# Editing a nanobody against the KH domain of Era

The starting design is a 125-residue nanobody that sits against a strand and a neighbouring helix of its target, the type-2 KH domain of the GTPase Era from *Pseudomonas savastanoi* pv. *phaseolicola*. Every structure and change in binding described here is a prediction, not a measurement.

Target sequence: VREKIMRQLGAELPYQITVEIEEFKQQGRTLHIHALILVERDGQKKIIIGDKGDRIKRIGSDARRDMELLFDSKVMLNLWVKVKG

Starting design: QVQLVESGGGVVQTGDSLMLSCTVSGHTSNIKILGWFRQTPRKQREFVAAITSSGILLIYGNSVKGRFTVSRDNAKNMVYLRMNSLKPEDTAVYFCAVLWRPTSKLMEPEEWSYWGQGTQVTVSS

Computed backbone of the complex, before any changes:
């Protein structure tokens, strides 16, 4: 997940972003993950979301594939961005 | 081989905070996830929290969500567990552990590759 975010956003954000799992449940052959991208400022949130949500959709698609490798499972991923605060 | 040494345990009061540390040494390059489990007498080890080797992905057990924070310092090969708002139910031996291979069963203690000796945390009412 971090590496995908870094690839999309460059180096500006790599140490300011964490992803917290809100839900982690195996349902049949699919692992259901709700994940929250935590950023420190509203400007960072806007950058991650991108125009009309295009960037976060790309990040989510790439993150799901990385999670499938990390957890050795099919993943249904819901991804959100929140400012820590 | 990977070696894990926990520290920071002790006796505290309900509502207190405590931070545990875990020093990780040895062949650390293949570690996928680092985490914390806890065990009370007569019970299986319970998943507490995990953090990926990158430091970005955080996973918490339901009983500690919102109260505990896992973090790591890659430069020092350390993993931390900050425990806030401690309750008597948090009394346990806390173990640091590492996960070497991909798995979705990270809540299961038997999936974890290396374990520390544990540090006791006791929360008085």
């Amino acid at each position: 997940v971090r590496e995908k975010i870094m690839r999309q956003l460059g180096a500006e954000l790599p140490y300011q972003i964490t992803v917290e799992i809100e839900e982690f449940k195996q349902q049949g052959r699919t692992l259901h993950i709700h994940a929250l991208i935590l950023v420190e400022r509203d400007g960072q949130k806007k950058i991650i979301i991108g125009d009309k949500g295009d960037r976060i959709k790309r990040i989510g698609s790439d993150a799901r594939r990385d999670m499938e490798l990390l957890f050795d499972s099919k993943v249904m991923l819901n991804l959100w961005v929140k400012v820590k605060g | 081989q990977v070696q894990l040494v926990e520290s920071g345990g002790g006796v505290v009061q309900t509502g207190d905070s405590l931070m545990l540390s875990c020093t990780v040494s040895g062949h650390t390059s293949n570690i996928k996830i680092l985490g914390w489990f806890r065990q009370t007498p007569r019970k299986q080890r319970e998943f507490v929290a995990a953090i990926t080797s990158s430091g970005i992905l955080l996973i918490y057990g339901n009983s500690v969500k919102g109260r505990f924070t896992v973090s790591r310092d890659n430069a020092k090969n350390m993993v931390y567990l900050r425990m806030n708002s401690l309750k008597p139910e948090d009394t346990a031996v806390y173990f640091c552990a590492v996960l070497w291979r991909p798995t979705s069963k990270l809540m299961e203690p038997e999936e974890w590759s290396y374990w520390g000796q544990g540090t006791q945390v006791t929360v008085s009412s």

Residues are numbered sequentially along each chain, not by an antibody scheme. In the binder's CDR2, I56 and L58 form backbone hydrogen bonds with the target strand carrying V19 and I21, while binder L57 and I59 rest on its hydrophobic side chains. Framework residues Y60 and K65 meet target E20 and E22.

At the helix, CDR1 residue I33 leans on target L70. In CDR3, T103 and S104 bond backbone to backbone with target L70 and F71, and binder L106 lies against target F24 and F71. Each candidate is made from, and compared with, the best design so far, called the working design.

## CDR1 and CDR2 along the helix and strand

The first candidate carries I33->M in CDR1, and it ranks better. The isoleucine rested on target L70, whereas the longer, more flexible methionine only brushes L70 and F71. Binder I56 also stops packing against target V19, so the contacts do not explain the gain. M33 enters the working design.

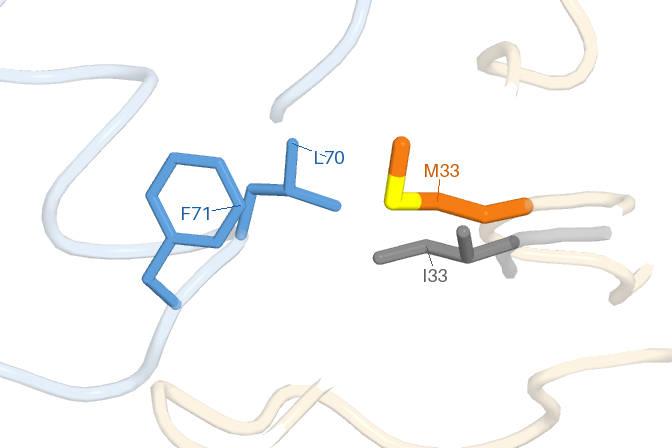
Binder edit I33->M beside target L70 and F71, with the old side chain in gray, the new one in orange and target residues in blue. Each close-up shows one of several predicted models, with close polar atoms joined by dashes; the text goes by what most predictions agree on, which may be fewer bonds.

Combining I56->K and L57->E in CDR2 is predicted to weaken binding greatly. In the working design, I56 touches target M6, and L57 sits among target V19, I21 and F71. The candidate cannot be placed reliably on the target. Burying charges against this greasy surface is probably costly, though the blame cannot be divided between the edits.

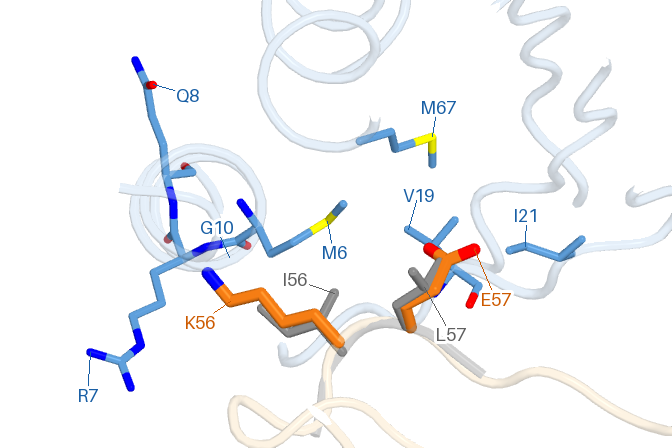
I56->K and L57->E overlaid on the working design's pose, near target M6, V19, I21 and M67.

## CDR3 at the end of the helix

With N30->S in CDR1 and S104->R in CDR3, the candidate is a much poorer predicted binder. N30 has no lasting contact with the target, while S104 hydrogen-bonds to target Q26 and the backbone of F71. No dependable binding arrangement emerges after the edits. Arginine may be too large for the serine's place, but its effect is not isolated.

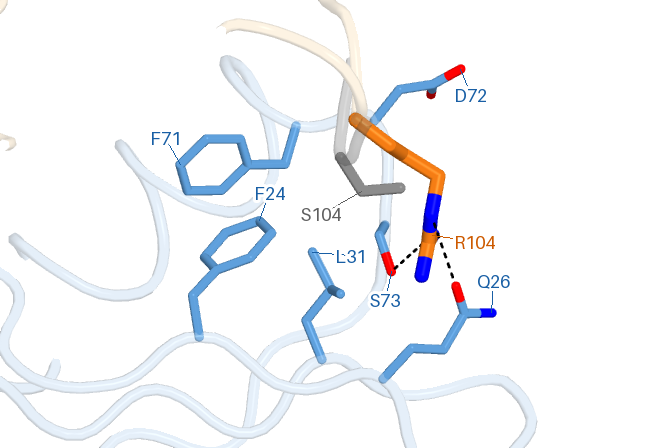
S104->R among target F24, Q26, L31 and F71.

The pair T103->R and S104->L ranks far worse. The original residues bond to the backbone of target L70 and F71, and with their replacements the binder's position becomes uncertain. Backbone bonds demand a close approach and precise geometry, which either larger side chain might disturb.

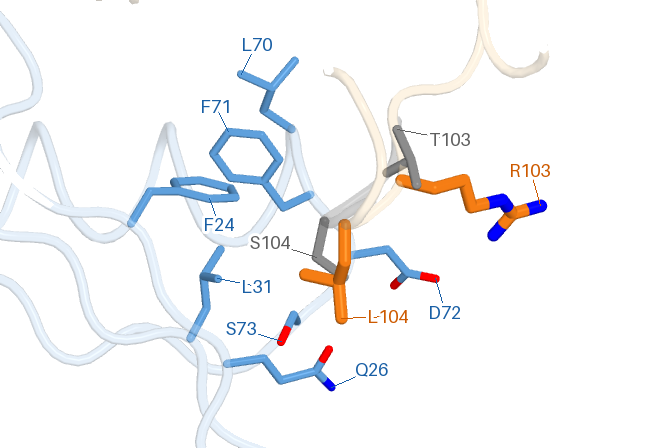
T103->R and S104->L with target Q26, L31, L70 and F71.

Next come P102->Y and T103->Y, and the modelled interface deteriorates sharply. Binder P102 had rested against target D72, beside the bond from T103 to target L70. The candidate has no trustworthy placement from which to read new contacts. Adjacent aromatic rings may be more than this stretch of loop can accommodate.

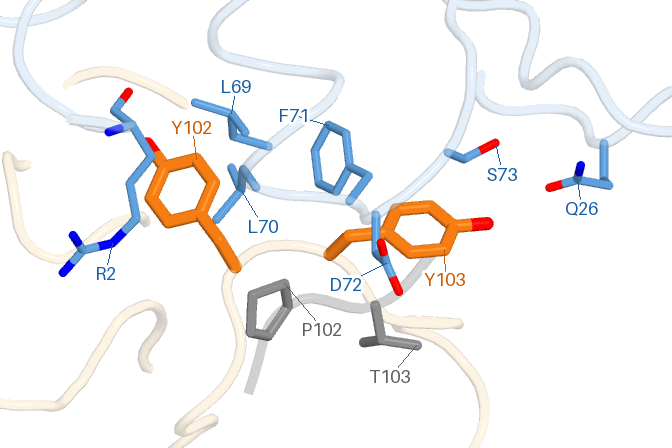
P102->Y and T103->Y superimposed on the working design's pose, near target L69, L70, F71 and D72.

On its own, P102->V is predicted to be severely damaging. The proline's contact with target D72 gives way to a poorly defined complex. Valine is similar in size but lacks the ring that restrains the backbone, which suggests that proline helps hold CDR3 in shape.

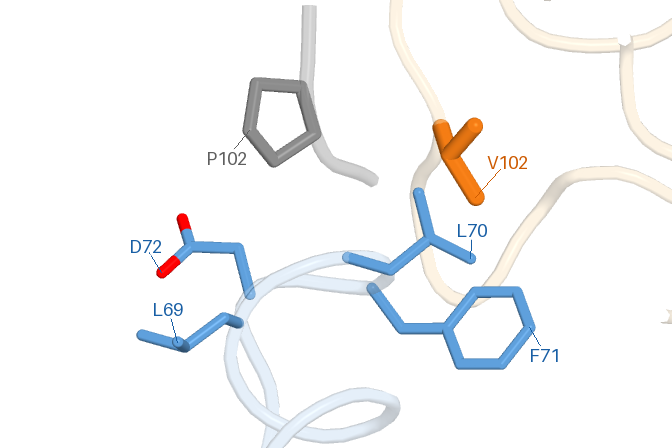
P102->V next to target L69, L70, F71 and D72.

The single edit T103->W makes a far poorer predicted binder. Threonine bonds through its backbone to target L70, while the tryptophan candidate finds no settled position. Tryptophan could make the same bond in principle, so the trouble may lie in its bulk or in the loss of threonine's influence on the loop.

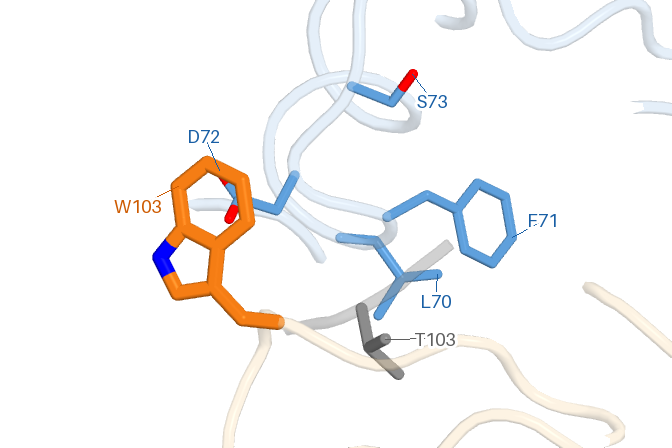
T103->W laid onto the working design's pose, beside target L70, F71, D72 and S73.

With T103->P, predicted binding weakens drastically. The complex is again too uncertain to show whether the bond to target L70 survives. Proline is compact, so bulk cannot be the whole story at this position. It removes the backbone NH and the side-chain hydroxyl, and may impose a different turn.

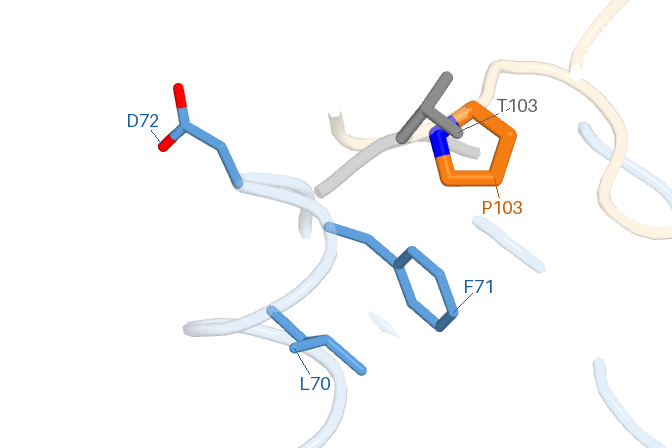
T103->P with target L70, F71 and D72.

## Along CDR2

The edit S53->R is predicted to be tolerated, ranking about the same. Neither serine nor arginine keeps a steady hold on the target, so the long, charged side chain can presumably stay in solvent. The working design retains S53.

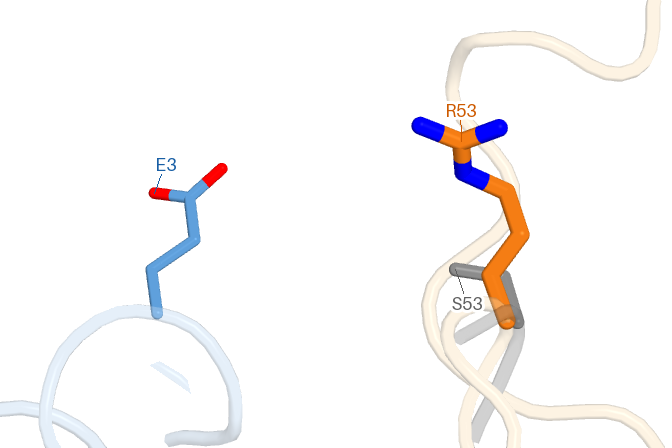
S53->R shown with target E3.

Further along the binder, I59->M is predicted to strengthen binding. Isoleucine touches only target I21, while methionine keeps that contact and also reaches F24. Its unbranched, sulfur-containing chain suits aromatic neighbours, and covering more of this hydrophobic patch plausibly explains the gain. M59 joins M33 in the working design.

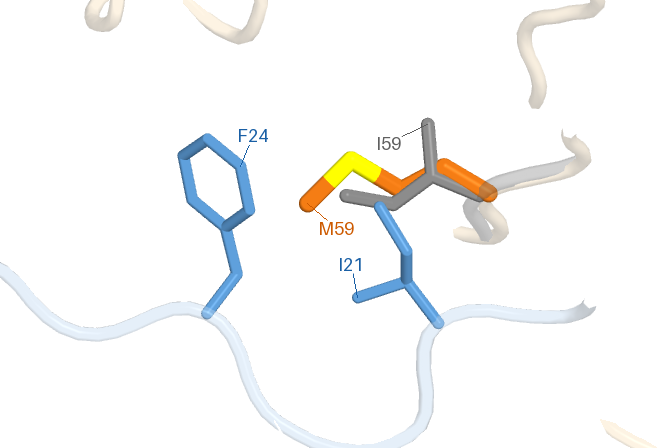
I59->M beside target I21 and F24.

## Around target L70 and F71

The candidate with L106->R in CDR3 ranks far worse. Leucine nestles against target F24 and F71, but with arginine there is no reliable model of the complex. Although arginine can stack on aromatic rings, its charge probably loses too much contact with water in this nonpolar spot.

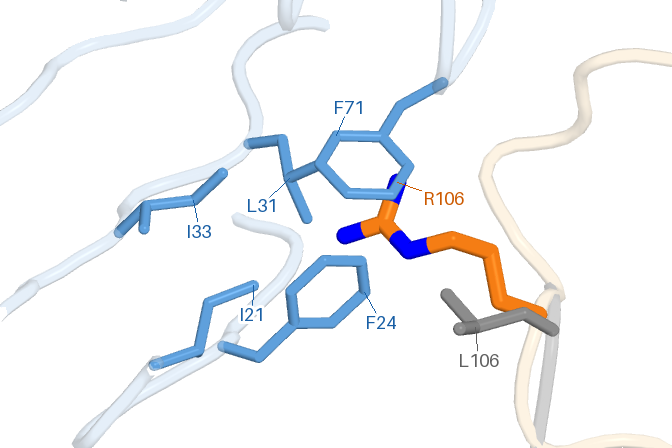
L106->R overlaid on the working design's pose, among target I21, F24, L31 and F71.

Together, G55->I in CDR2 and P102->Y in CDR3 are predicted to be highly damaging. Beforehand, G55 grazes target T18, and P102 lightly touches target L69, L70 and D72. Afterwards, the binder's placement is unresolved. Losing the proline could be enough, as P102->V suggests, but losing glycine's backbone freedom may also matter.

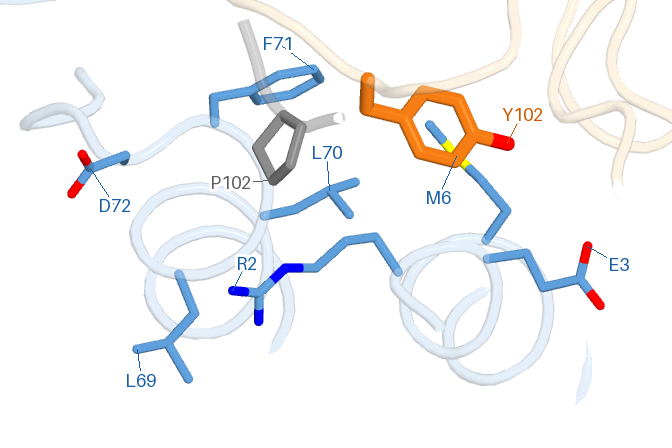
P102->Y near target L69, L70, F71 and D72.

Under T103->M, the modelled interface deteriorates badly. The arrangement that bonded T103 to target L70 has no convincing successor. Even a flexible side chain fails to stand in here, perhaps because it lacks threonine's branching and hydroxyl.

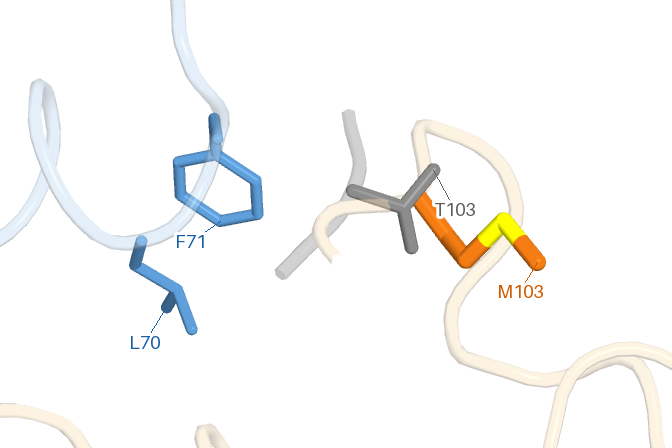
T103->M beside target L70 and F71.

Tried alone, T103->Y is predicted to weaken binding greatly. Threonine's backbone bond to target L70 again gives way to an uncertain complex, this time with binder P102 intact. Tryptophan, proline, methionine and tyrosine all fare alike, suggesting that threonine's small, branched, polar side chain supports the loop shape that meets the helix.

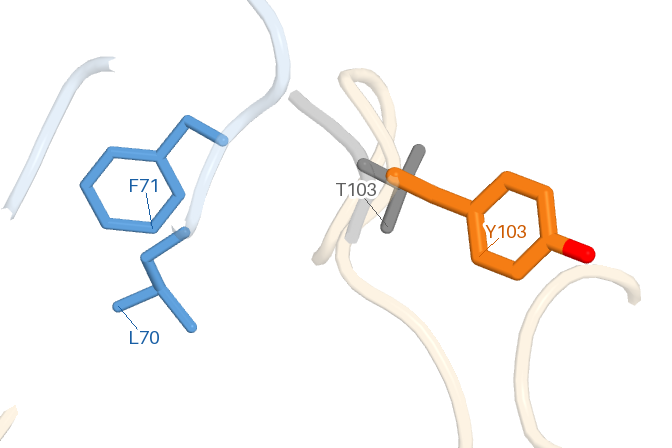
T103->Y superimposed on the working design's pose, with target L70 and F71.

## The target's N-terminal loop

A candidate pairing S54->D in CDR2 with K105->R in CDR3 is a better predicted binder. S54 had no persistent contact, but aspartate hydrogen-bonds to the backbone of target I5 and M6 and rests against I5. A carboxylate is a good acceptor for the exposed NH groups of a loop. Binder position 105 makes no steady contact as either lysine or arginine.

Other binder residues engage too: K32 forms a salt bridge with target E3, T52 meets target I5, and the backbone of S53 bonds to target R2. This points toward D54 as the cause, although neither edit is tested alone. Both pass into the working design.

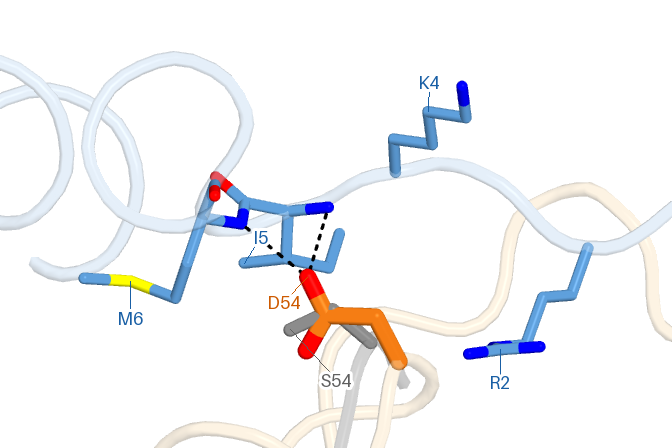
S54->D with target R2, K4, I5 and M6.

## Side chains beside the backbone bonds

The CDR3 edit S104->I ranks far worse. Isoleucine packs against target Q26, L31 and F71, but the serine's backbone bond to F71 disappears. So do the salt bridge from binder K32 to target E3, the contact of T52 with target I5, and the bond from S53 to target R2. The larger side chain may shift the whole binder, a reading consistent with the earlier candidates carrying arginine or leucine here.

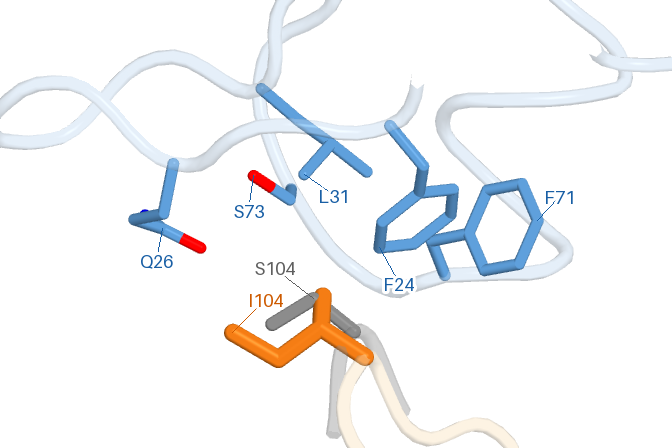
S104->I among target F24, Q26, L31 and F71.

In CDR2, I56->L yields a poorer predicted binder. The backbone bond to target V19 remains, but the side chain trades target M6 for R2 and V19. Binder K32 loses its salt bridge, and S53 loses its hydrogen bonds to target R2 and E3. Simply moving a side chain's branch point appears to loosen the hold on the target's N-terminal loop.

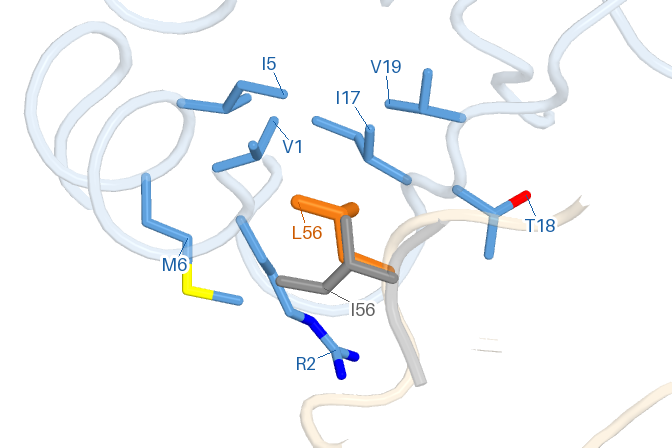
I56->L near target R2, M6, T18 and V19.

One position along, L57->R is predicted to be severely damaging. Leucine lies among target M6, V19, I21 and F71, where loop, strand and helix meet. The arginine candidate cannot be positioned with confidence. As with the earlier pair that put glutamate here, a charge probably fits badly in this hydrophobic cluster.

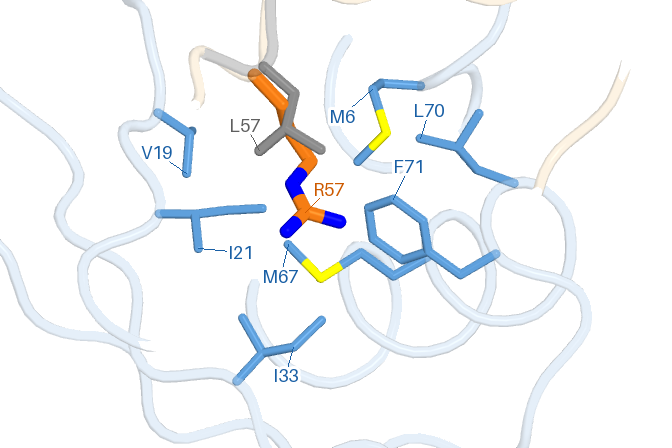
L57->R laid onto the working design's pose, among target M6, V19, I21 and F71.

## The interface as a whole

The best design carries I33->M, S54->D, I59->M and K105->R. It ranks far better than the starting design, and its interface is predicted with confidence.

Final design: QVQLVESGGGVVQTGDSLMLSCTVSGHTSNIKMLGWFRQTPRKQREFVAAITSDGILLMYGNSVKGRFTVSRDNAKNMVYLRMNSLKPEDTAVYFCAVLWRPTSRLMEPEEWSYWGQGTQVTVSS

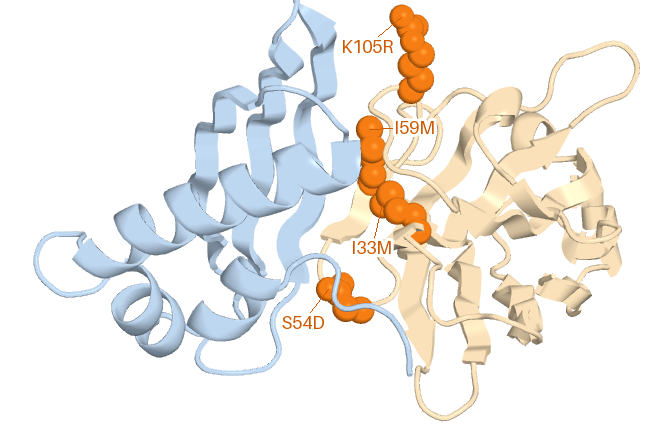
The whole final complex, with the target in pale blue, the binder in pale orange and side chains that differ from the start as orange spheres.

The predictions favor a binder that matches this target's backbone and covers the hydrophobic surface beside it. Binder I56 and L58 pair with the target strand at V19 and I21, and isoleucine is preferred to leucine at 56. Leucines at binder positions 57 and 106 and methionine at 59 cover the patch around target I21, F24 and F71. Methionine is also favored at binder position 33, against target L70, for less obvious reasons.

At the helix, the predictions favor keeping the binder's compact P102, T103 and S104, with their backbone bonds to target L70 and F71. At the target's N-terminal loop, they favor polar partners: an aspartate at binder position 54, tested only alongside R105, with support from binder K32 and S53.

They argue against charges at binder positions 57 and 106, larger side chains from 102 to 104, and extra packing that comes at the expense of backbone hydrogen bonds.